Biochemist: The target is a bacterial histidine triad nucleotide-binding protein, or possibly one domain of it.

Its sequence is: MKKIYSIFVLILLTITNSWCQSPEYQKKKEDKIEKGSVFTKIINRELDATIVYEDEDIIAFVPNRLQAPVHLLIVPKKEIHTINDVSEEDTLLLGKLFLVAKRLAKEQGISETGYRLSMNINEDAGQSVFHLHMHLLGGEKLGPMVTQKE

The starting design, a 67-residue minibinder, is: NAEERYNKNAATYSELQIAFTRERLQELRDAGEQGSKPYKRLKALLKYLKNALAEYKRLAREAKKRS

Folding the sequences together gives this model.
Amino acid sequence: MKKIYSIFVLILLTITNSWCQSPEYQKKKEDKIEKGSVFTKIINRELDATIVYEDEDIIAFVPNRLQAPVHLLIVPKKEIHTINDVSEEDTLLLGKLFLVAKRLAKEQGISETGYRLSMNINEDAGQSVFHLHMHLLGGEKLGPMVTQKE
Amino acid sequence: NAEERYNKNAATYSELQIAFTRERLQELRDAGEQGSKPYKRLKALLKYLKNALAEYKRLAREAKKRS
């Protein structure tokens, strides 16, 4: 207990300038959260989207720009900003995201050929919509998870 | 009605997938990869998507008649 607590305190004290999100990114995140989720507007039909799945808890729709021949967003209707903001009460909801992904991959014919499920969390992953969402990508050989530079 | 709406949305998605797949095929042709395994796979996908689009449009029309 004391050793684990001391390790956490030391880690927090060393996260000053190198490990924090940039102030510019943090401000953009806070502003977007204050203005409300664009995905909540889709859920409420205040903004149009091509919805391909919806139930009480989950909605799936086509992104503004495809990155693969199969590309869908799978979104919990509960406005959770990032995976860092979930709790144990969200366990069944999070599991359901994967079951919807399985269903949609089957409907798109990519179960056996393969697909990628990904979430982007905060600045280093390039998160720009602060409403938890899972990408379903497939229909072709996908590139590496991390882009290599020459 | 819900059935018509689902099939119209599926058709819309199929159209976007077709457009993307055609652009990817053109990129492969420009790169000299016409006839490659990735190219052949996308050609097969394009054929599937065109058939799916026609079916979704048909199902949407049938759902409209029942409403």
């Amino acid at each position: 207990m004391k050793k684990i607590y001391s390790i956490f305190v030391l880690i927090l004290l060393t996260i000053t300038n190198s490990w924090c999100q940039s102030p510019e990114y943090q401000k953009k995140k806070e502003d977007k959260i204050e203005k409300g989720s664009v995905f909540t507007k889709i859920i409420n039909r205040e903004l149009d989207a091509t919805i391909v799945y919806e139930d009480e808890d989950i909605i799936a729709f086509v992104p503004n720009r495809l990155q693969a021949p199969v590309h869908l967003l799978i979104v919990p209707k509960k406005e959770i900003h990032t995976i860092n903001d979930v709790s144990e009460e969200d366990t069944l909801l999070l599991g359901k995201l994967f079951l919807v992904a399985k269903r949609l991959a089957k409907e798109q014919g990519i179960s056996e050929t393969g697909y990628r499920l990904s979430m982007n969390i905060n600045e280093d992953a390039g998160q720009s919509v602060f409403h938890l969402h899972m990408h379903l990508l497939g229909g072709e050989k996908l590139g590496p998870m991390v882009t290599q530079k020459e | 009605n819900a059935e018509e709406r689902y099939n119209k949305n599926a058709a819309t998605y199929s159209e976007l997938q077709i457009a993307f797949t055609r652009e990817r095929l053109q990129e492969l042709r420009d790169a000299g990869e016409q006839g490659s395994k990735p190219y052949k796979r996308l050609k097969a996908l394009l054929k599937y998507l065109k058939n799916a689009l026609a079916e979704y449009k048909r199902l949407a029309r049938e759902a409209k008649k029942r409403s």

What does the site look like?

Structural biologist: Every structure and outcome here is a computed prediction, not an experimental measurement. The site is mostly loops, with some strand and helix. The binder's first helix runs from the target's T50 and V52, past the loop around P69, to E140. Its second helix also reaches P69. Each step alters the best design so far, the incumbent.

Biochemist: The first step is L45F. Is that predicted to be a stronger or a weaker candidate for binding?

Structural biologist: Stronger, the prediction says. On the binder's second helix, leucine touches only target P69. Phenylalanine also reaches V70, I110 and G139, probably covering this nonpolar patch better. Binder Y48 gains contacts with target Q108 and G109, while binder R41 leaves target E140. L45F is kept.

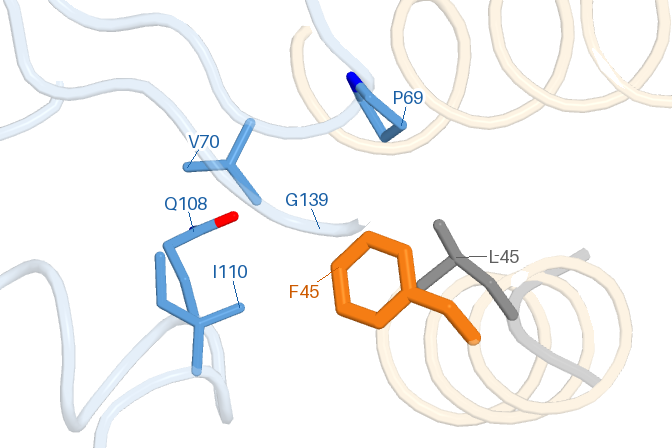
L45F near target P69, V70, I110 and G139, with the old side chain gray, the new one orange and target residues blue. Each close-up shows one of several predicted models, with close polar atoms joined by dashes; the discussion ignores those that don't recur across predictions.

Biochemist: Would R24E be a gain or a loss?

Structural biologist: A large predicted loss. R24, on the binder's first helix, forms a salt bridge with target E140. Glutamate would plausibly repel that partner, though the variant cannot be placed reliably. Arginine stays.

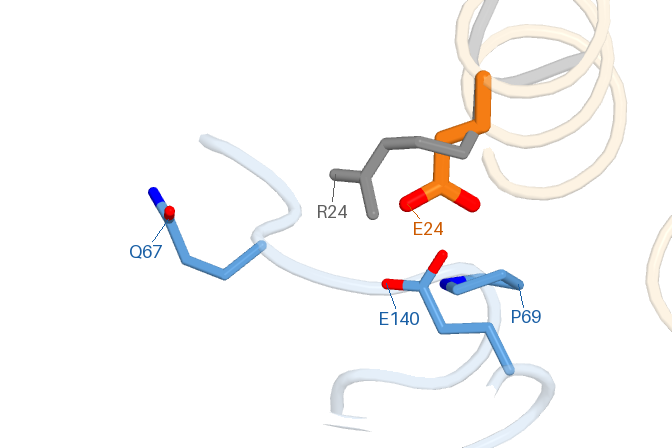
R24E, laid onto the earlier design's pose, near target Q67, P69 and E140.

Biochemist: Would N9Y be expected to bind better or less well than the incumbent?

Structural biologist: Much weaker binding is predicted. The binder's first-helix N9 hydrogen-bonds to the backbone of target I51. Tyrosine rests against T50 and I51 without that bond, a likely cost, and binder Y48 loses hold of target G109.

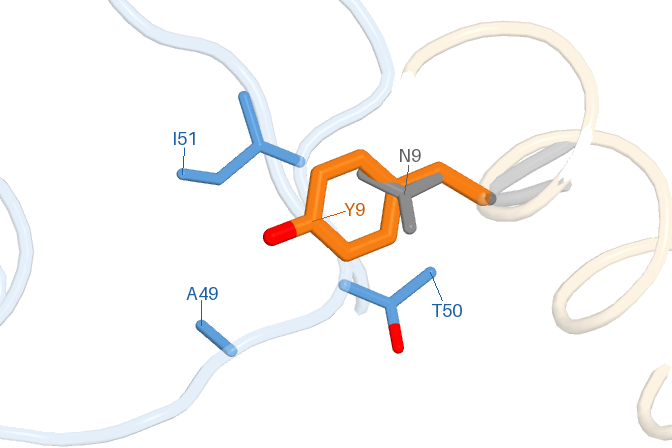
N9Y beside target T50 and I51.

Biochemist: How do R24P and Y48N together affect the favourability of binding?

Structural biologist: It is predicted to fall steeply. Proline gives up the salt bridge to target E140 and may distort the first helix. Asparagine loses the tyrosine's contacts with target E107, Q108 and G109, and binder F45 slips off target I110 and G139. The blame cannot be divided, and neither substitution is kept.

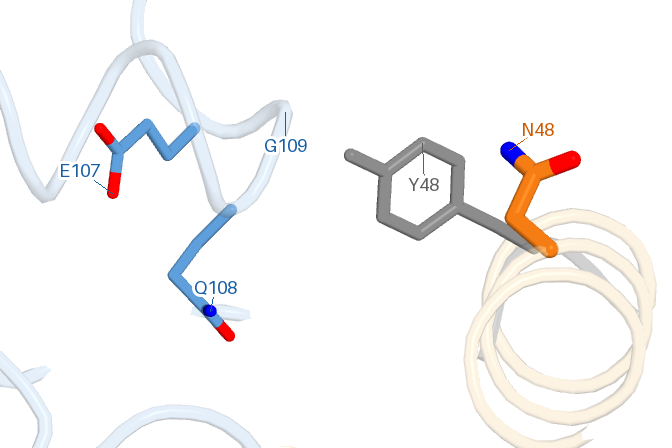
Y48N beside target E107, Q108 and G109.

Biochemist: Does A10K with Y48M make a stronger or a weaker candidate?

Structural biologist: Stronger, by prediction. On the first helix, alanine has no lasting contact, whereas lysine lies against target V52 and forms a salt bridge with E107. Methionine only grazes target Q108, giving up the tyrosine's backbone hydrogen bonds, and binder F45 loses target I110. The lysine looks helpful, but this step does not isolate it. Both join the incumbent.

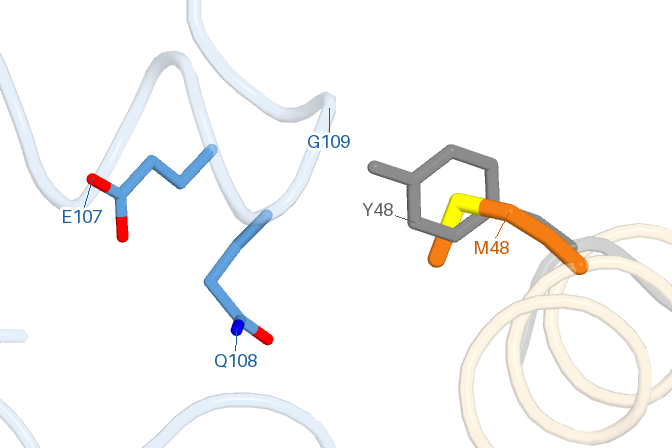
Y48M beside target E107, Q108 and G109.

Biochemist: Is N9L a gain or a loss?

Structural biologist: A predicted loss. Leucine still touches target T50, but its side chain cannot hydrogen-bond to the I51 backbone. Binder F45 regains target I110, apparently too little compensation.

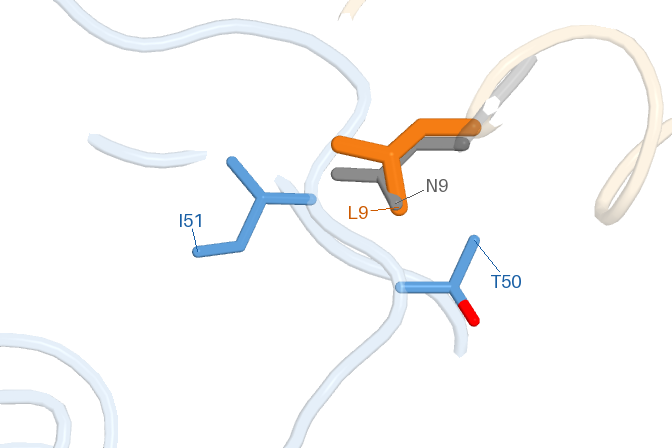
N9L beside target T50 and I51.

Biochemist: What would one anticipate from N9W with Q17I?

Structural biologist: Far weaker predicted binding. Midway along the first helix, binder Q17 hydrogen-bonds to target Q108 and the P69 backbone. Isoleucine cannot do that, and tryptophan is a bulky replacement for the asparagine bonded to target I51. No dependable pose emerges, and either substitution could be responsible.

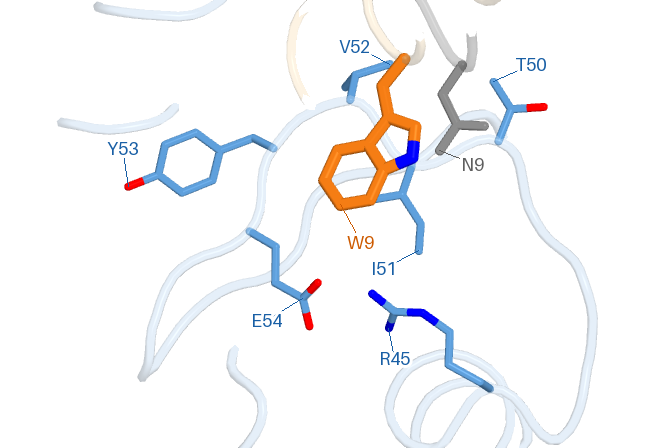
N9W near target T50, I51, V52 and Y53.

Biochemist: How does favourability respond to N9L with R41N?

Structural biologist: It drops sharply in the prediction. Leucine again loses the bond to target I51. On the second helix, arginine only brushes target T113, and asparagine has no steady partner. Binder R24 also loses its hydrogen bond to the backbone of target Q67. The pair fares worse than N9L alone, so R41N seems to add a cost that its own sparse contacts do not explain.

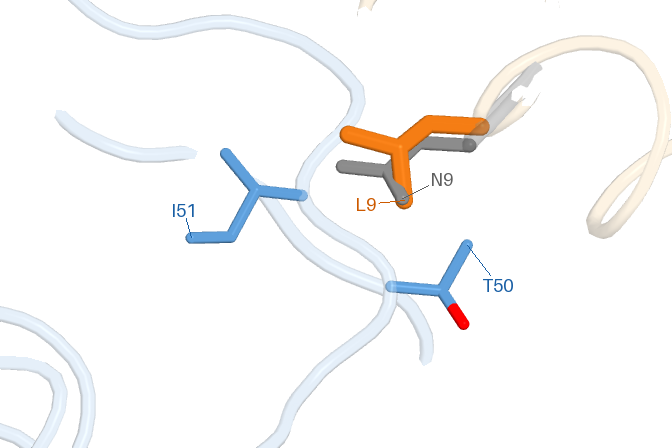
N9L, from the paired substitution, beside target T50 and I51.

Biochemist: Is R24H a stronger or a weaker candidate?

Structural biologist: Weaker, as modelled. Histidine hydrogen-bonds to target E140, but the salt bridge and the bond to the Q67 backbone disappear. A shorter, mostly neutral side chain probably cannot do both of arginine's jobs.

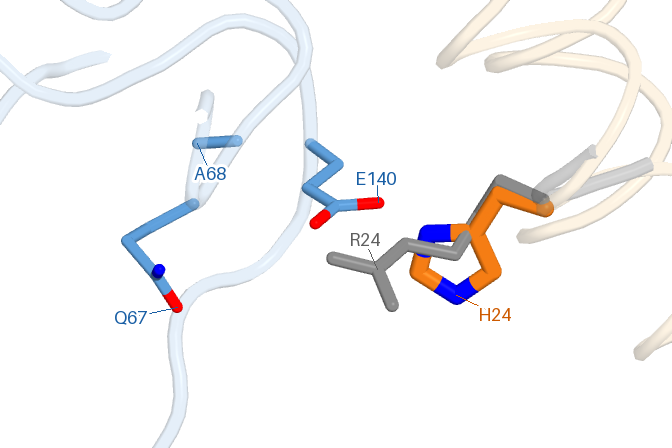
R24H near target Q67, A68 and E140.

Biochemist: Would N9T be a gain or a loss?

Structural biologist: A computed loss. Threonine touches target T50 but misses I51, so polarity alone seems insufficient. Binder K10, T12 and R24 also lose contacts with target V52, T50 and Q67, respectively.

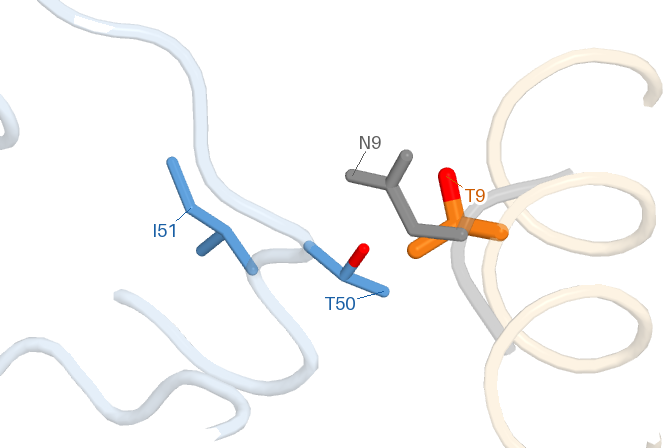
N9T beside target T50 and I51.

Biochemist: Is R24N predicted to bind better or less well than the incumbent?

Structural biologist: It is expected to bind less well. Like histidine, asparagine hydrogen-bonds to target E140 without the salt bridge or the Q67 backbone bond, again suggesting that charge and reach matter.

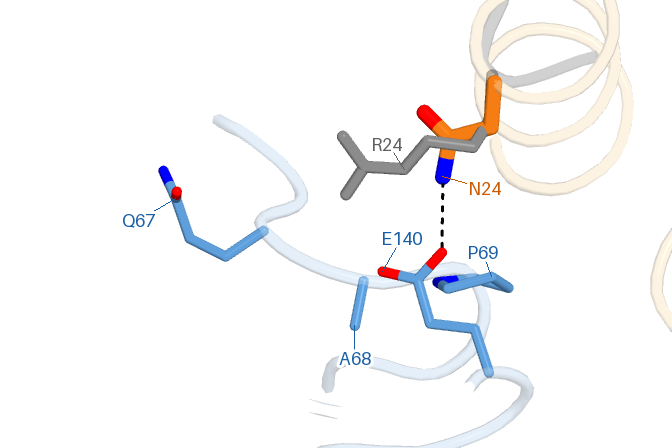
R24N near target Q67, P69 and E140.

Biochemist: What does Q17H do to the favourability of binding?

Structural biologist: It is predicted to plunge. The variant has no trustworthy pose, so I can only infer that a rigid ring fails to reproduce glutamine's bonds to target Q108 and the P69 backbone. Glutamine stays.

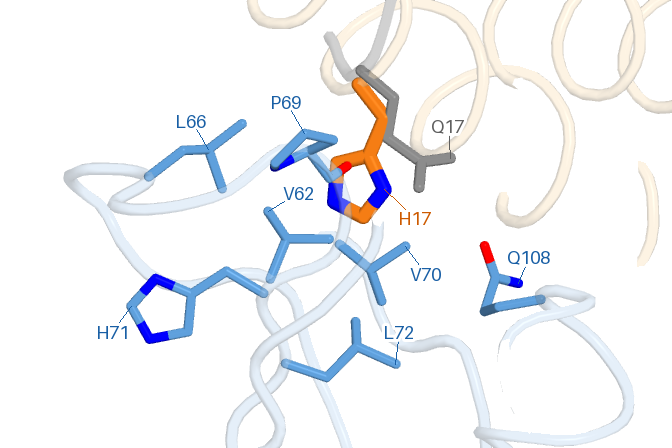
Q17H near target P69, H71 and Q108.

Biochemist: Does Y6L give a stronger or a weaker candidate?

Structural biologist: Stronger, according to the prediction. Early in the first helix, tyrosine merely skims target V52 and E107. Leucine settles against V52, plausibly a better match for that nonpolar side chain, and binder F45 regains target I110. Y6L is carried forward.

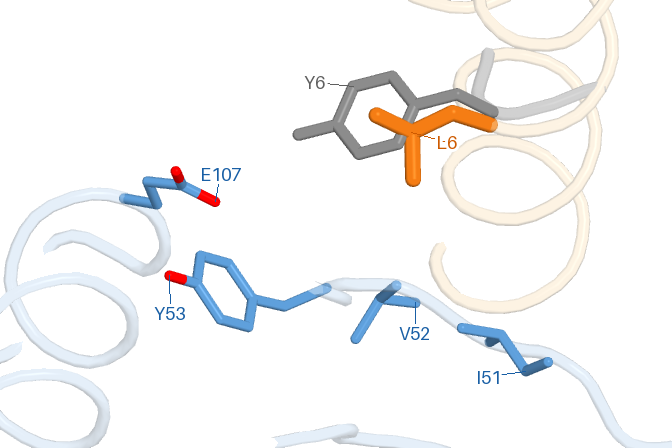
Y6L near target I51, V52, Y53 and E107.

Biochemist: Is L42R a gain or a loss?

Structural biologist: A modelled loss. On the second helix, leucine lightly touches target P69, G139 and E140. Arginine makes a salt bridge with E140, but binder R24 loses its close packing there and binder F45 loses target I110. The two arginines may compete for one partner.

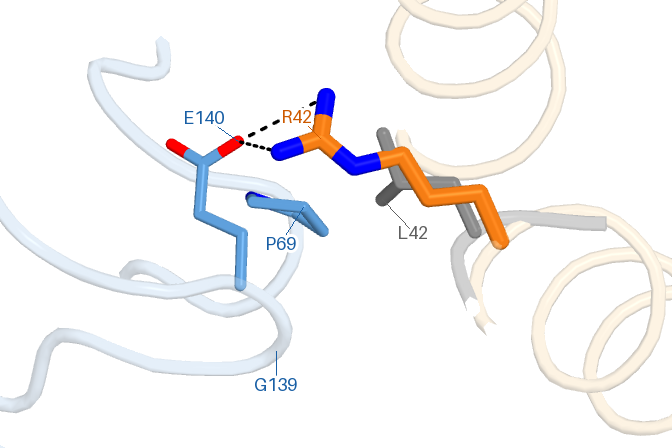
L42R near target P69, G139 and E140.

Biochemist: Would better or poorer binding be expected from K10I?

Structural biologist: Poorer binding is predicted. Isoleucine keeps the contact with target V52 but loses the E107 salt bridge, suggesting that lysine's charge contributes. Binder F45 also parts from target I110.

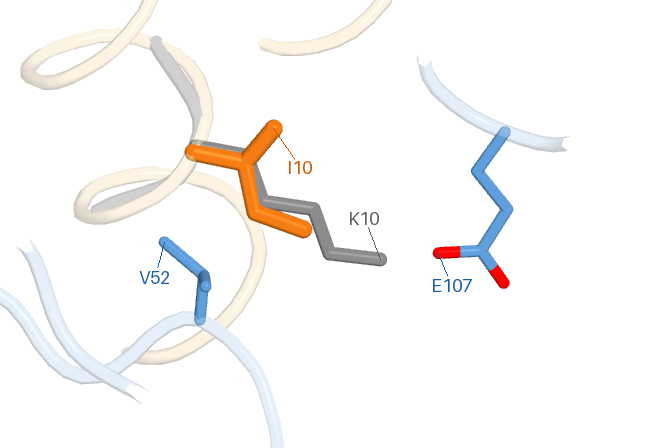
K10I beside target V52 and E107.

Biochemist: How is favourability affected by L6M?

Structural biologist: It is predicted to stay about level. Methionine touches target I51 and Y53 as well as leucine's partner V52, while binder R24 packs less against target E140. The wider contact brings no clear benefit, so leucine stays.

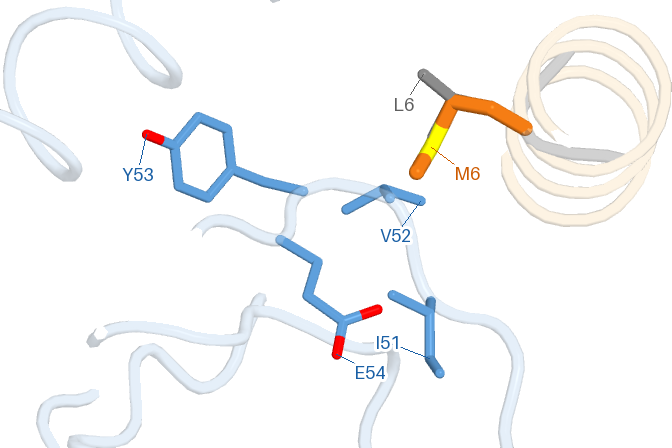
L6M near target I51, V52 and Y53.

Biochemist: Is M48R a stronger or a weaker candidate?

Structural biologist: Neither; it is modelled as roughly equivalent. Arginine hydrogen-bonds to the backbone of target Q108 and G109, which methionine hardly reaches, but binder F45 loses target I110 and G139. These effects may cancel. The incumbent stands.

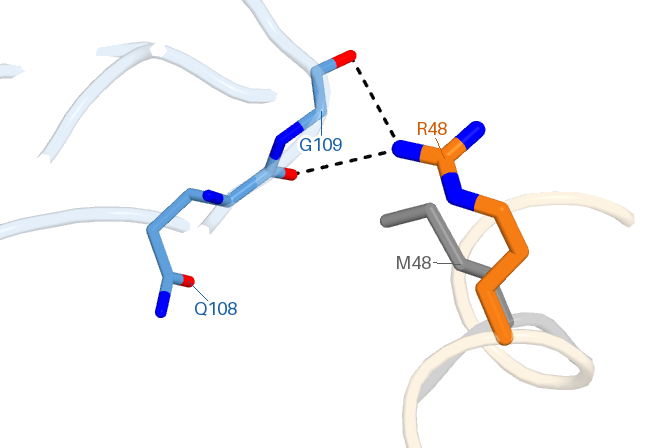
M48R beside target Q108 and G109.

Biochemist: Would K10L be a gain or a loss?

Structural biologist: A predicted loss. Like isoleucine, leucine keeps target V52 but cannot pair with E107, the likely shared cause. Binder R24 and F45 also lose packing against target E140 and I110, respectively.

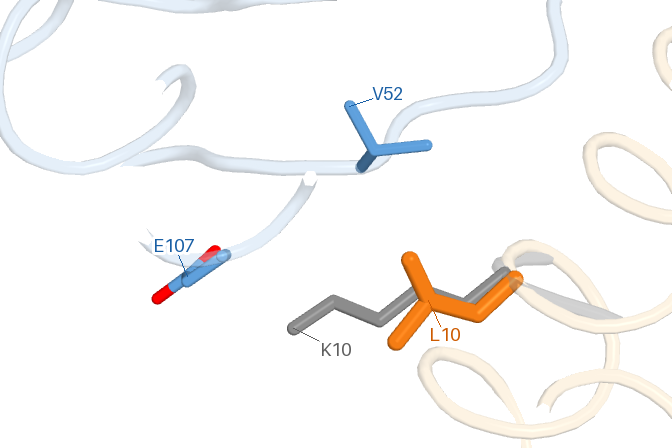
K10L beside target V52 and E107.

Biochemist: Which design comes out best overall?

Structural biologist: The one carrying Y6L, A10K, L45F and Y48M. It is predicted to bind far better than the start, with a confidently modelled interface.

Its sequence is: NAEERLNKNKATYSELQIAFTRERLQELRDAGEQGSKPYKRLKAFLKMLKNALAEYKRLAREAKKRS

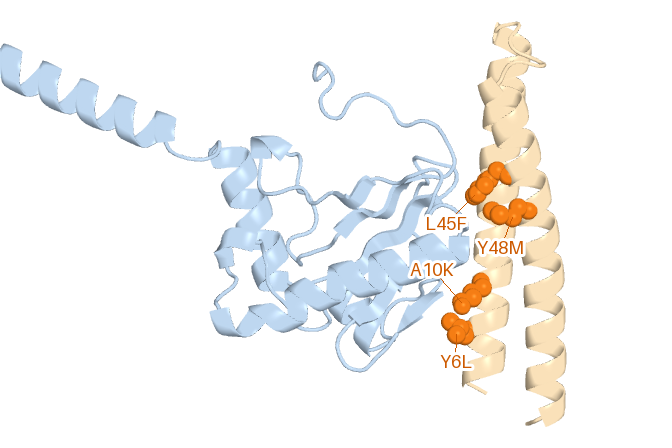
The final complex, with the target pale blue, the binder pale orange and side chains that differ from the start as orange spheres.

Biochemist: So what does this target want from a binder?

Structural biologist: The predictions favour specific polar side chains along the first helix: asparagine at 9 for the target's I51 backbone, lysine at 10 for E107, glutamine at 17 for Q108 and the P69 backbone, and arginine at 24 for E140 and the Q67 backbone.

They also favour nonpolar packing, with leucine or methionine at 6 against target V52 and phenylalanine at 45 over P69, V70, I110 and G139. Binder T12, Y13 and F20 sit in the interface too, though no substitution tests them. Position 48 accepts methionine or arginine.

They disfavour replacing the binder's amides at 9 and 17, removing the positive charge at 10 or 24, and especially reversing it at 24. An extra arginine at 42 is also best avoided, since its new salt bridge appears to come at the expense of existing contacts.